# Designing a minibinder for a YhbY family RNA-binding protein

The target is a YhbY family RNA-binding protein from Tissierellia bacterium.

Target sequence: MISGKDRSYLKGLAHNLQPLLHIGKNGLSESFYAEADKILDDHELVKFAILDAADLKAKPTANQVAEALEAEFIQAVGKKFVLYRRSRTLSAADRIRLP

Starting binder sequence: QPLRPLTPEEESQFRNYMRLFKEFRAEGDENAASYLLGEARILFREIYPGASEEAFERFIQRYLQ

Computed backbone of the complex, before any changes:
């Protein structure tokens, strides 16, 4: 669990990131979860974009994905959402250092 | 061997990471700046597997000017 201060810091950090993963018409498939899990482990702070074809709402989708992947919900705005999960494989130099 | 050209999407991501890196460094947020540089490094090694840290450092100079 991250603090409210840490969540606020991560929101600021994520604000101008571009999405690393898109959710399309196949929705929250097993292949999506496998890819999202790897991307969270490689990047820690990940912005997702929901394509119109997916017909999904950002906040409920973000909460479902966060729960499934044991990630922290950071933000949902428009058709995008941000999750955070501390990586066990990244070096300290590449991990986010929370203040 | 010469590096392959970046795709437009790869170029867009590099430009964004390096712009954010410079912005956070100018604000004095070294933690954020270090993370964004790390993101650029991860992307670089994904595009150019086996490339050295020295190669990465030379590559990013185009964005630091």
């Amino acid at each position: 669990m991250i603090s409210g201060k840490d969540r606020s810091y991560l929101k600021g950090l994520a604000h101008n990131l571009q999405p690393l993963l898109h959710i399309g018409k196949n929705g929250l498939s097993e292949s999506f979860y496998a890819e999202a899990d790897k991307i969270l482990d490689d990047h820690e702070l990940v912005k997702f974009a929901i394509l119109d074809a997916a017909d999904l709402k950002a906040k409920p989708t973000a909460n479902q994905v966060a729960e499934a992947l044991e990630a922290e919900f950071i933000q949902a705005v428009g058709k995008k959402f941000v999750l955070y999960r501390r990586s066990r494989t990244l070096s300290a130099a590449d991990r986010i250092r929370l203040p | 061997q010469p590096l392959r050209p970046l795709t437009p999407e790869e170029e867009s991501q590099f430009r964004n990471y390096m712009r954010l890196f410079k912005e956070f460094r100018a604000e004095g947020d070294e933690n954020a700046a270090s993370y964004l540089l790390g993101e650029a490094r991860i992307l670089f090694r994904e595009i150019y597997p086996g490339a050295s840290e020295e190669a990465f450092e030379r590559f990013i100079q185009r964005y630091l000017q």

Nothing here was measured: every structure and outcome is a computed prediction.

## Round 1: D to V at position 29

Does D to V at position 29 compromise binding relative to the starting design? Yes, predicted binding drops sharply. D29, in the loop between the binder's first two helices, rests against target Y9 and hydrogen-bonds to it. With valine, the complex has no reliable placement. The branched, nonpolar side chain may suit this loop poorly.

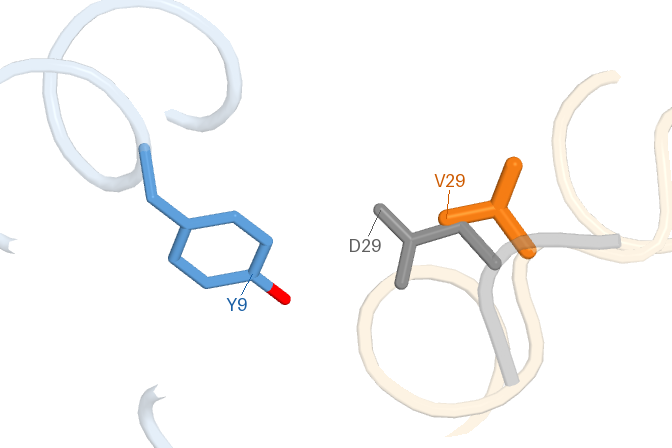
D to V at position 29 beside target Y9, with the old side chain gray, the new one orange and target residues blue. Each close-up shows one of several predicted models, with close polar atoms joined by dashes; some don't hold up in repeat predictions, and the text doesn't count them.

## Round 2: S to R at position 34

Does S to R at position 34 make the binder hold more or less avidly? About equally, by prediction, so it is not kept. This second-helix serine hydrogen-bonds to target R97. Arginine lies against R97 instead, bringing two positive charges together. Binder N31 also loses its bond to the R97 backbone, and binder R41 its salt bridge to target D94. Added packing may offset these costs.

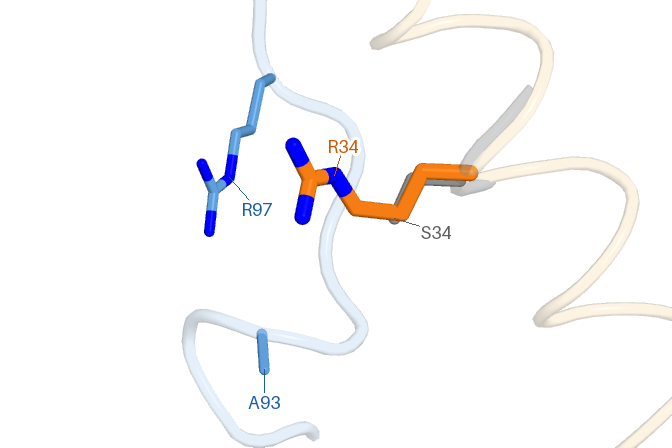
S to R at position 34, with target A93 and R97.

## Round 3: Q to H at position 13, D to Q at position 29, G to A at position 38

Do these three substitutions raise, lower or preserve binding? They lower predicted binding greatly. Binder Q13, in the first helix, leans on target Q18, while D29 meets target Y9 and G38 only grazes target D94. The variant finds no dependable position on the target, and we cannot single out a cause.

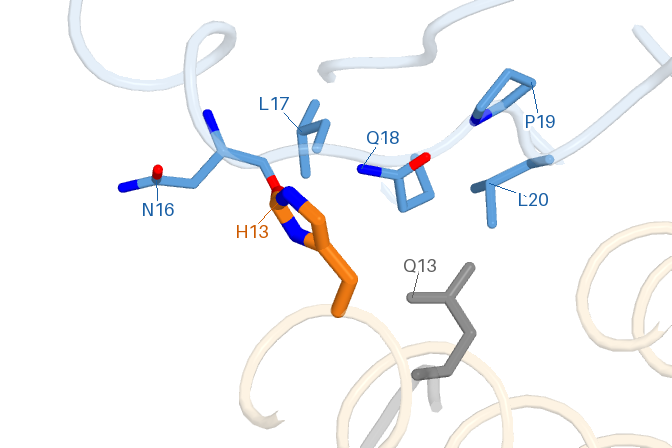
Q to H at position 13, with target N16, L17, Q18, P19 and L20.

## Round 4: N to R at position 16

What would you expect from N to R at position 16? Expect weaker binding. In the first helix, binder N16 hydrogen-bonds to the backbone of target N16 and sits against target Q18. Arginine leaves the placement uncertain, perhaps because a short amide fits this stretch of backbone better than a long, charged chain.

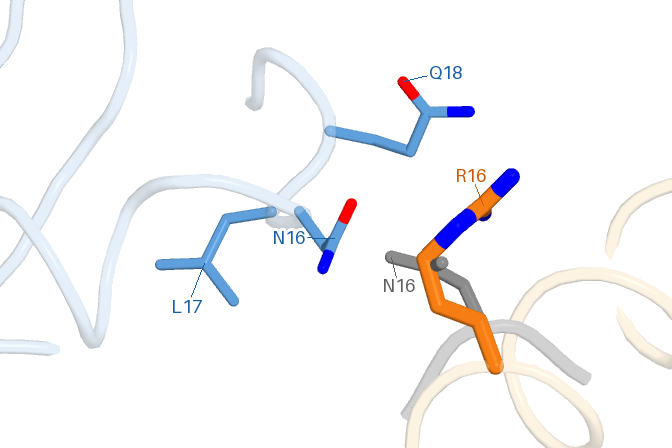
N to R at position 16, with target N16, L17 and Q18.

## Round 5: Y to F at position 17, E to K at position 30, E to Q at position 39

Would we regret ordering these three? Not really: predicted binding is about unchanged, and the starting design remains the running best. Binder F17 settles against target L17, which tyrosine only brushed. Position 30 has no lasting contact either way, and Q39 keeps glutamate's hydrogen bond to target H43, suggesting that no charge is needed there. Other contacts form, but binder D29, N31 and Y35 lose bonds to target Y9, R97 and L45, respectively.

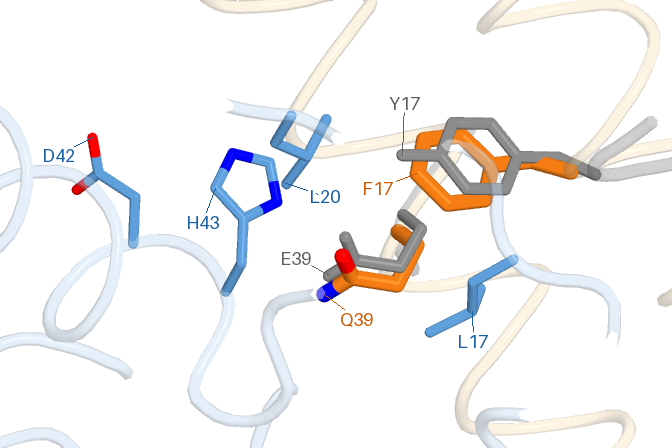
E to Q at position 39 and Y to F at position 17, with target L17, L20, D42 and H43.

## Round 6: Q to W at position 13, N to Q at position 31, S to F at position 34

What should these substitutions do to binding strength? Probably weaken it severely, as modelled. Binder Q13 touches target Q18, and N31 and S34 both hydrogen-bond to target R97. All three side chains grow, and no convincing complex emerges. Crowding is plausible, though we cannot say where.

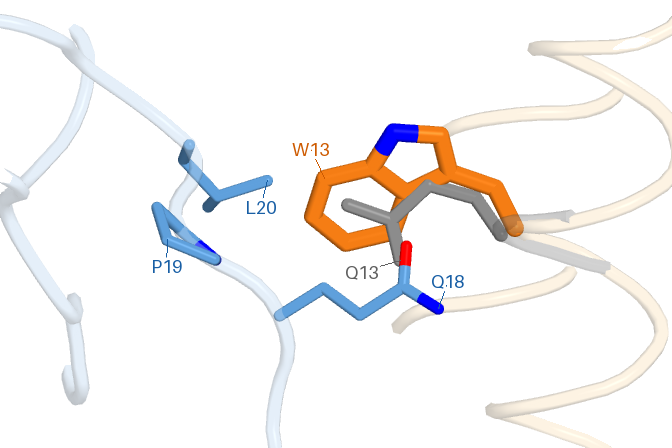
Q to W at position 13, laid onto the earlier pose, with target Q18, P19 and L20.

## Round 7: L to Y at position 36

Does L to Y at position 36 compromise binding? Yes, heavily, in the prediction. This second-helix leucine only skims target L13 and L17, yet tyrosine leaves no trustworthy arrangement. Such light contacts explain little. The site may favor a compact hydrophobic residue.

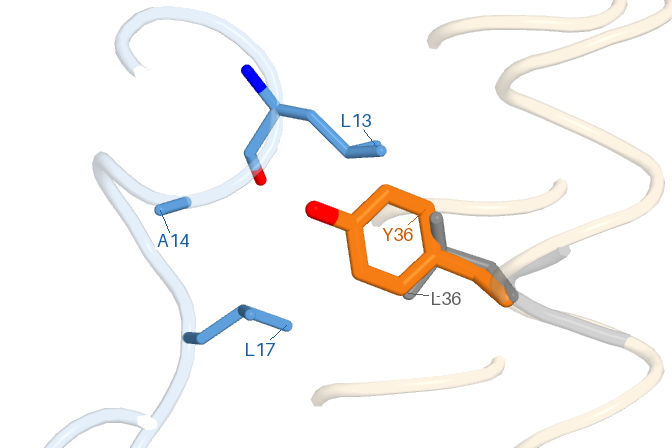
L to Y at position 36, laid onto the earlier pose, with target L13, A14 and L17.

## Round 8: E to D at position 30, L to Q at position 36, E to G at position 39

Does this variant bind more or less avidly than the running best? Far less avidly, we predict. Binder E30 has no stable target contact, but L36 lies near two target leucines and E39 bonds to target H43. The variant docks unreliably. Lost hydrophobicity at 36 or a helix-loosening glycine at 39 could each contribute.

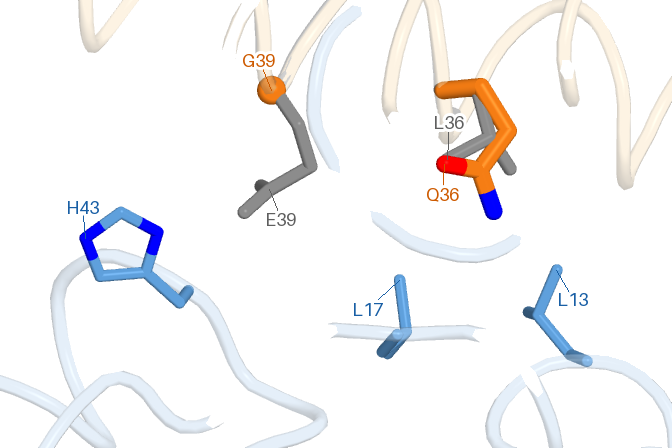
E to G at position 39 and L to Q at position 36, laid onto the earlier pose, with target L13, L17 and H43.

## Round 9: R to F at position 41

Does R to F at position 41 raise, lower or preserve binding? It lowers predicted binding steeply. Binder R41, in the second helix, forms a salt bridge with target D94, and phenylalanine yields no settled complex. That bridge vanished harmlessly in round 2, however, so the trouble may be an aromatic ring in polar surroundings.

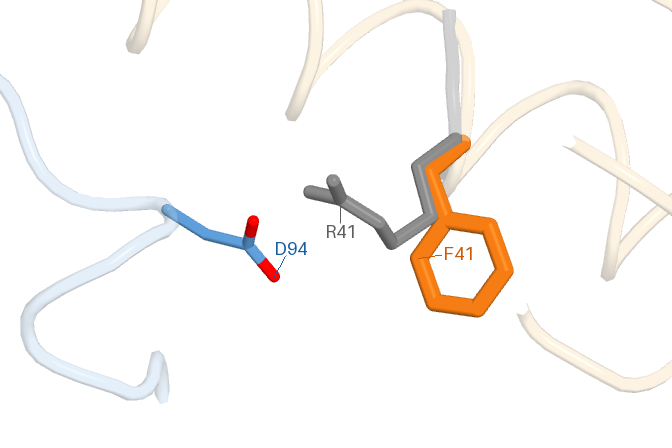
R to F at position 41, laid onto the earlier pose, with target D94.

## Round 10: E to P at position 9, S to R at position 34, I to R at position 42

What would you expect from this trio? Expect stronger binding, and all three carry forward into a new running best. Position 9 has no persistent target contact before or after. Binder R34 now bonds to the backbone of target A93 in place of serine's bond to R97. Binder R42 lies against target D42 and bonds to its backbone, where isoleucine scarcely made contact. Binder R41 again loses its salt bridge.

Arginine's reach may let it find distant backbone carbonyls. Still, R34 alone was neutral, and the gain belongs to the set.

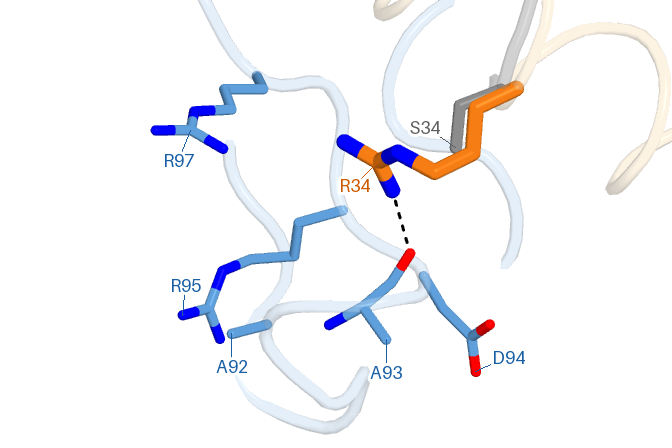
S to R at position 34, with target A92, A93, D94, R95 and R97.

## Round 11: Y to D at position 35

Would we regret ordering Y to D at position 35? Probably: predicted binding gets much worse. From the second helix, binder Y35 nestles against target L13 and I96 and bonds to the backbone of target H43. Aspartate gives no credible placement, presumably because it is short and brings charge to a hydrophobic patch.

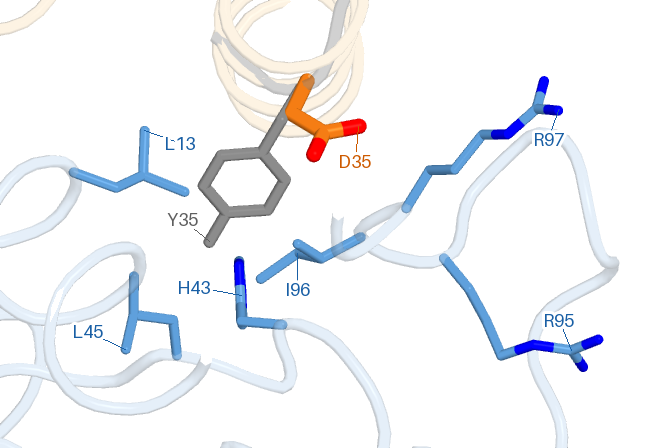
Y to D at position 35, laid onto the earlier pose, with target L13, H43, L45, R95, I96 and R97.

## Round 12: Q to I at position 13

What should Q to I at position 13 do to binding? Weaken it greatly, according to the prediction. Glutamine rests on target Q18, while isoleucine leaves the binder's position unresolved. Its branch next to the backbone may fit this helical site badly.

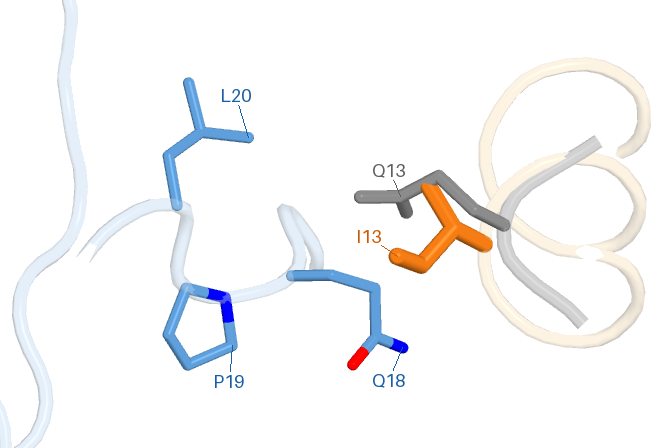
Q to I at position 13, with target Q18, P19 and L20.

## Round 13: N to D at position 31

Does N to D at position 31 compromise binding? Yes, the predicted loss is large. Binder N31 lies against target R97 and bonds to its backbone. Aspartate might seem a good partner for arginine, but no reliable complex forms. The lost amide bond is an incomplete explanation, since round 5 tolerated losing it, so the added charge may matter.

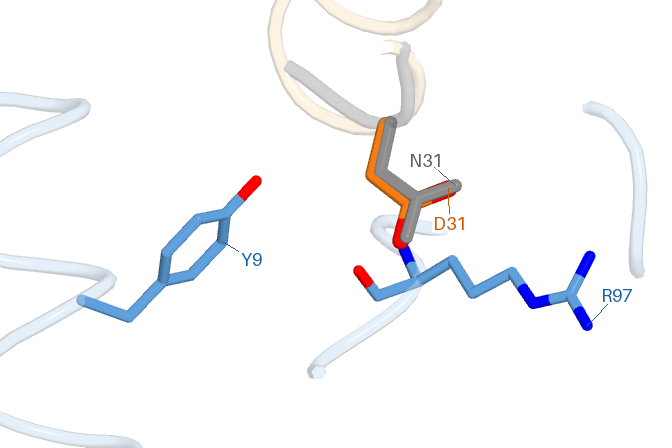
N to D at position 31, laid onto the earlier pose, with target Y9 and R97.

## Round 14: Y to N at position 17, Y to R at position 35, R to I at position 42

Is this variant more or less avid than the running best? Much less, as computed, with no dependable docking. It removes binder Y17 from near target L17 and L20, Y35 from against target L13 and I96, and R42 from target D42. Round 11 makes position 35 a suspect, but nothing here isolates it.

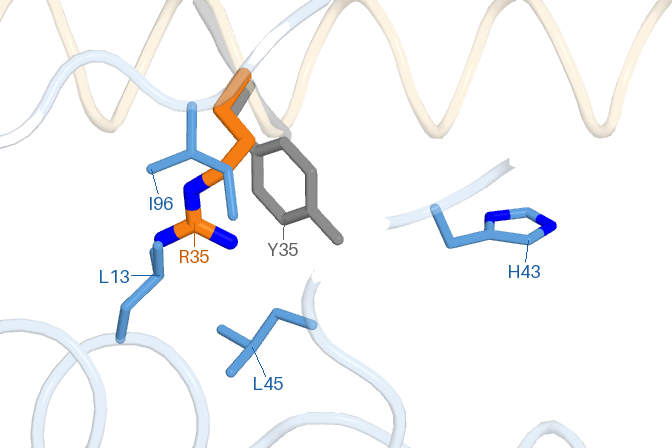
Y to R at position 35, laid onto the earlier pose, with target L13, H43, L45 and I96.

## Round 15: E to S at position 39

Does E to S at position 39 raise, lower or preserve binding? It raises predicted binding and joins the running best. Serine keeps the hydrogen bond to target H43 while giving up glutamate's packing there. Binder Y35 now presses against H43, R42 reaches target L90, and Q13 bonds to the backbone of target P19, although binder A32 loses its bond to target Y9. A smaller polar residue may let its neighbors settle closer.

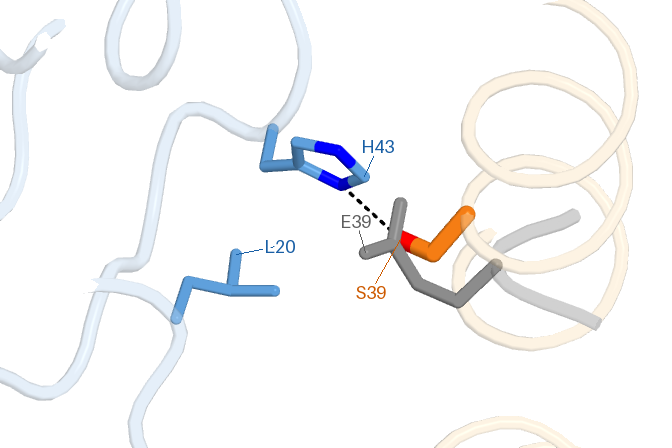
E to S at position 39, with target L20 and H43.

## Round 16: N to Y at position 16, L to R at position 20, D to M at position 29

What would you expect from these three together? Expect far weaker binding. Binder N16 and L20 both engage target N16, whereas D29 by now hardly meets target Y9. The variant has no well-defined placement. Replacing N16 or D29 alone was already costly, so blame cannot be assigned.

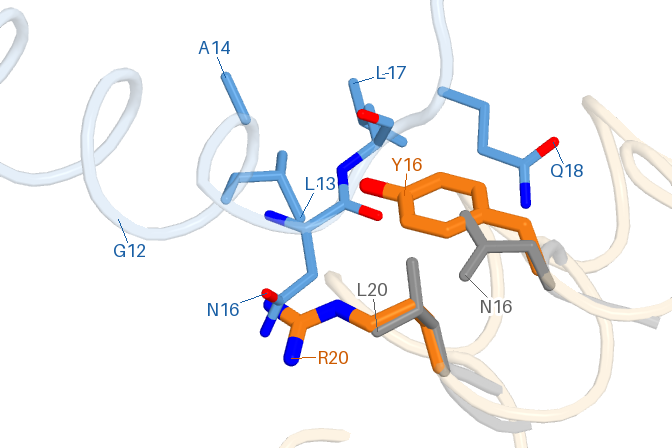
N to Y at position 16 and L to R at position 20, laid onto the earlier pose, with target G12, L13, A14, N16, L17 and Q18.

## Round 17: Q to L at position 13

Would we regret ordering Q to L at position 13? No, predicted binding improves, and it enters the running best. Leucine gives up the backbone bond to target P19 but stays against target L20, a natural hydrophobic partner. Binder N16 and Y17 gain packing with target L17, and binder N16 adds a bond to the backbone of target Q18. Binder R42 stops packing against target D42.

Leucine suits helices better than isoleucine, which may explain the contrast with round 12, although that round also lacked S39.

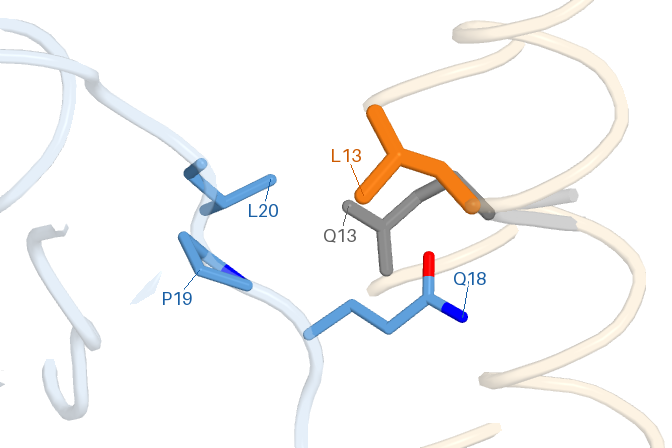
Q to L at position 13, with target Q18, P19 and L20.

## Round 18: Y to F at position 35

What should Y to F at position 35 do to binding? Probably weaken it, as modelled, so tyrosine stays. The ring still contacts target L13 and I96 and now packs against L45. However, the hydrogen bonds to the backbones of target H43 and L45 disappear, as does binder S39's bond to H43. The ring seems enough to place the binder, with the hydroxyl securing it.

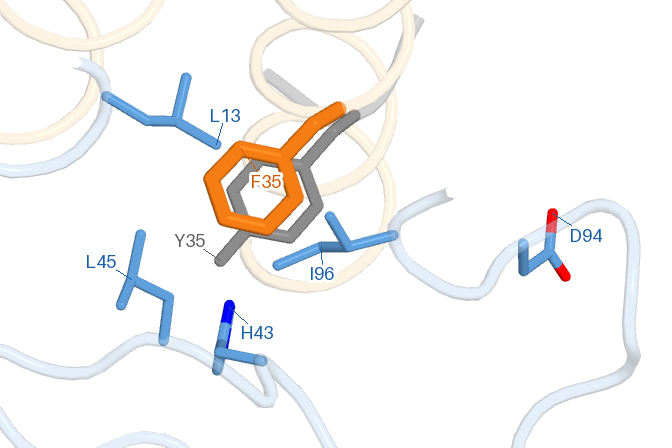
Y to F at position 35, with target L13, H43, L45, D94 and I96.

## What this target favors

The overall best is the round 17 design, carrying P9, L13, R34, S39 and R42. Its interface is confidently modelled, and its predicted binding is far better than the starting design's.

Final sequence: QPLRPLTPPEESLFRNYMRLFKEFRAEGDENAARYLLGSARRLFREIYPGASEEAFERFIQRYLQ

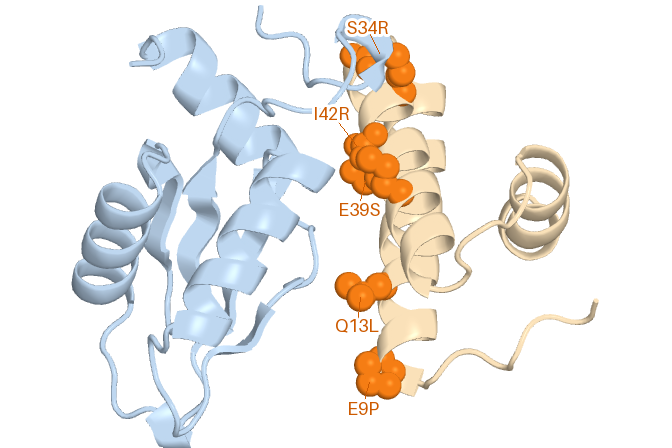
The whole final complex, with the target pale blue, the binder pale orange and side chains that differ from the start as orange spheres.

On the binder's first helix, the predictions favor leucine at 13 against target L20 and asparagine at 16 bonding to the backbone of target N16 and Q18. Binder Y17, L20 and F24 cover target L17 and L13, while binder S12 bonds to target Q18.

On the second helix, they favor tyrosine at 35, whose ring meets target L13, H43 and I96 and whose hydroxyl suits the nearby backbone. They also favor a small polar residue at 39 for target H43 and a neutral amide at 31 beside target R97. Arginines at 34 and 42 reach the backbones of target A93 and D42, though their benefit appears only in a set with P9. Binder E46 adds a salt bridge to target K38.

The predictions argue against isoleucine at 13, arginine at 16, valine at 29, aspartate at 31, tyrosine at 36, phenylalanine at 41, and losing either the ring or the hydroxyl at 35.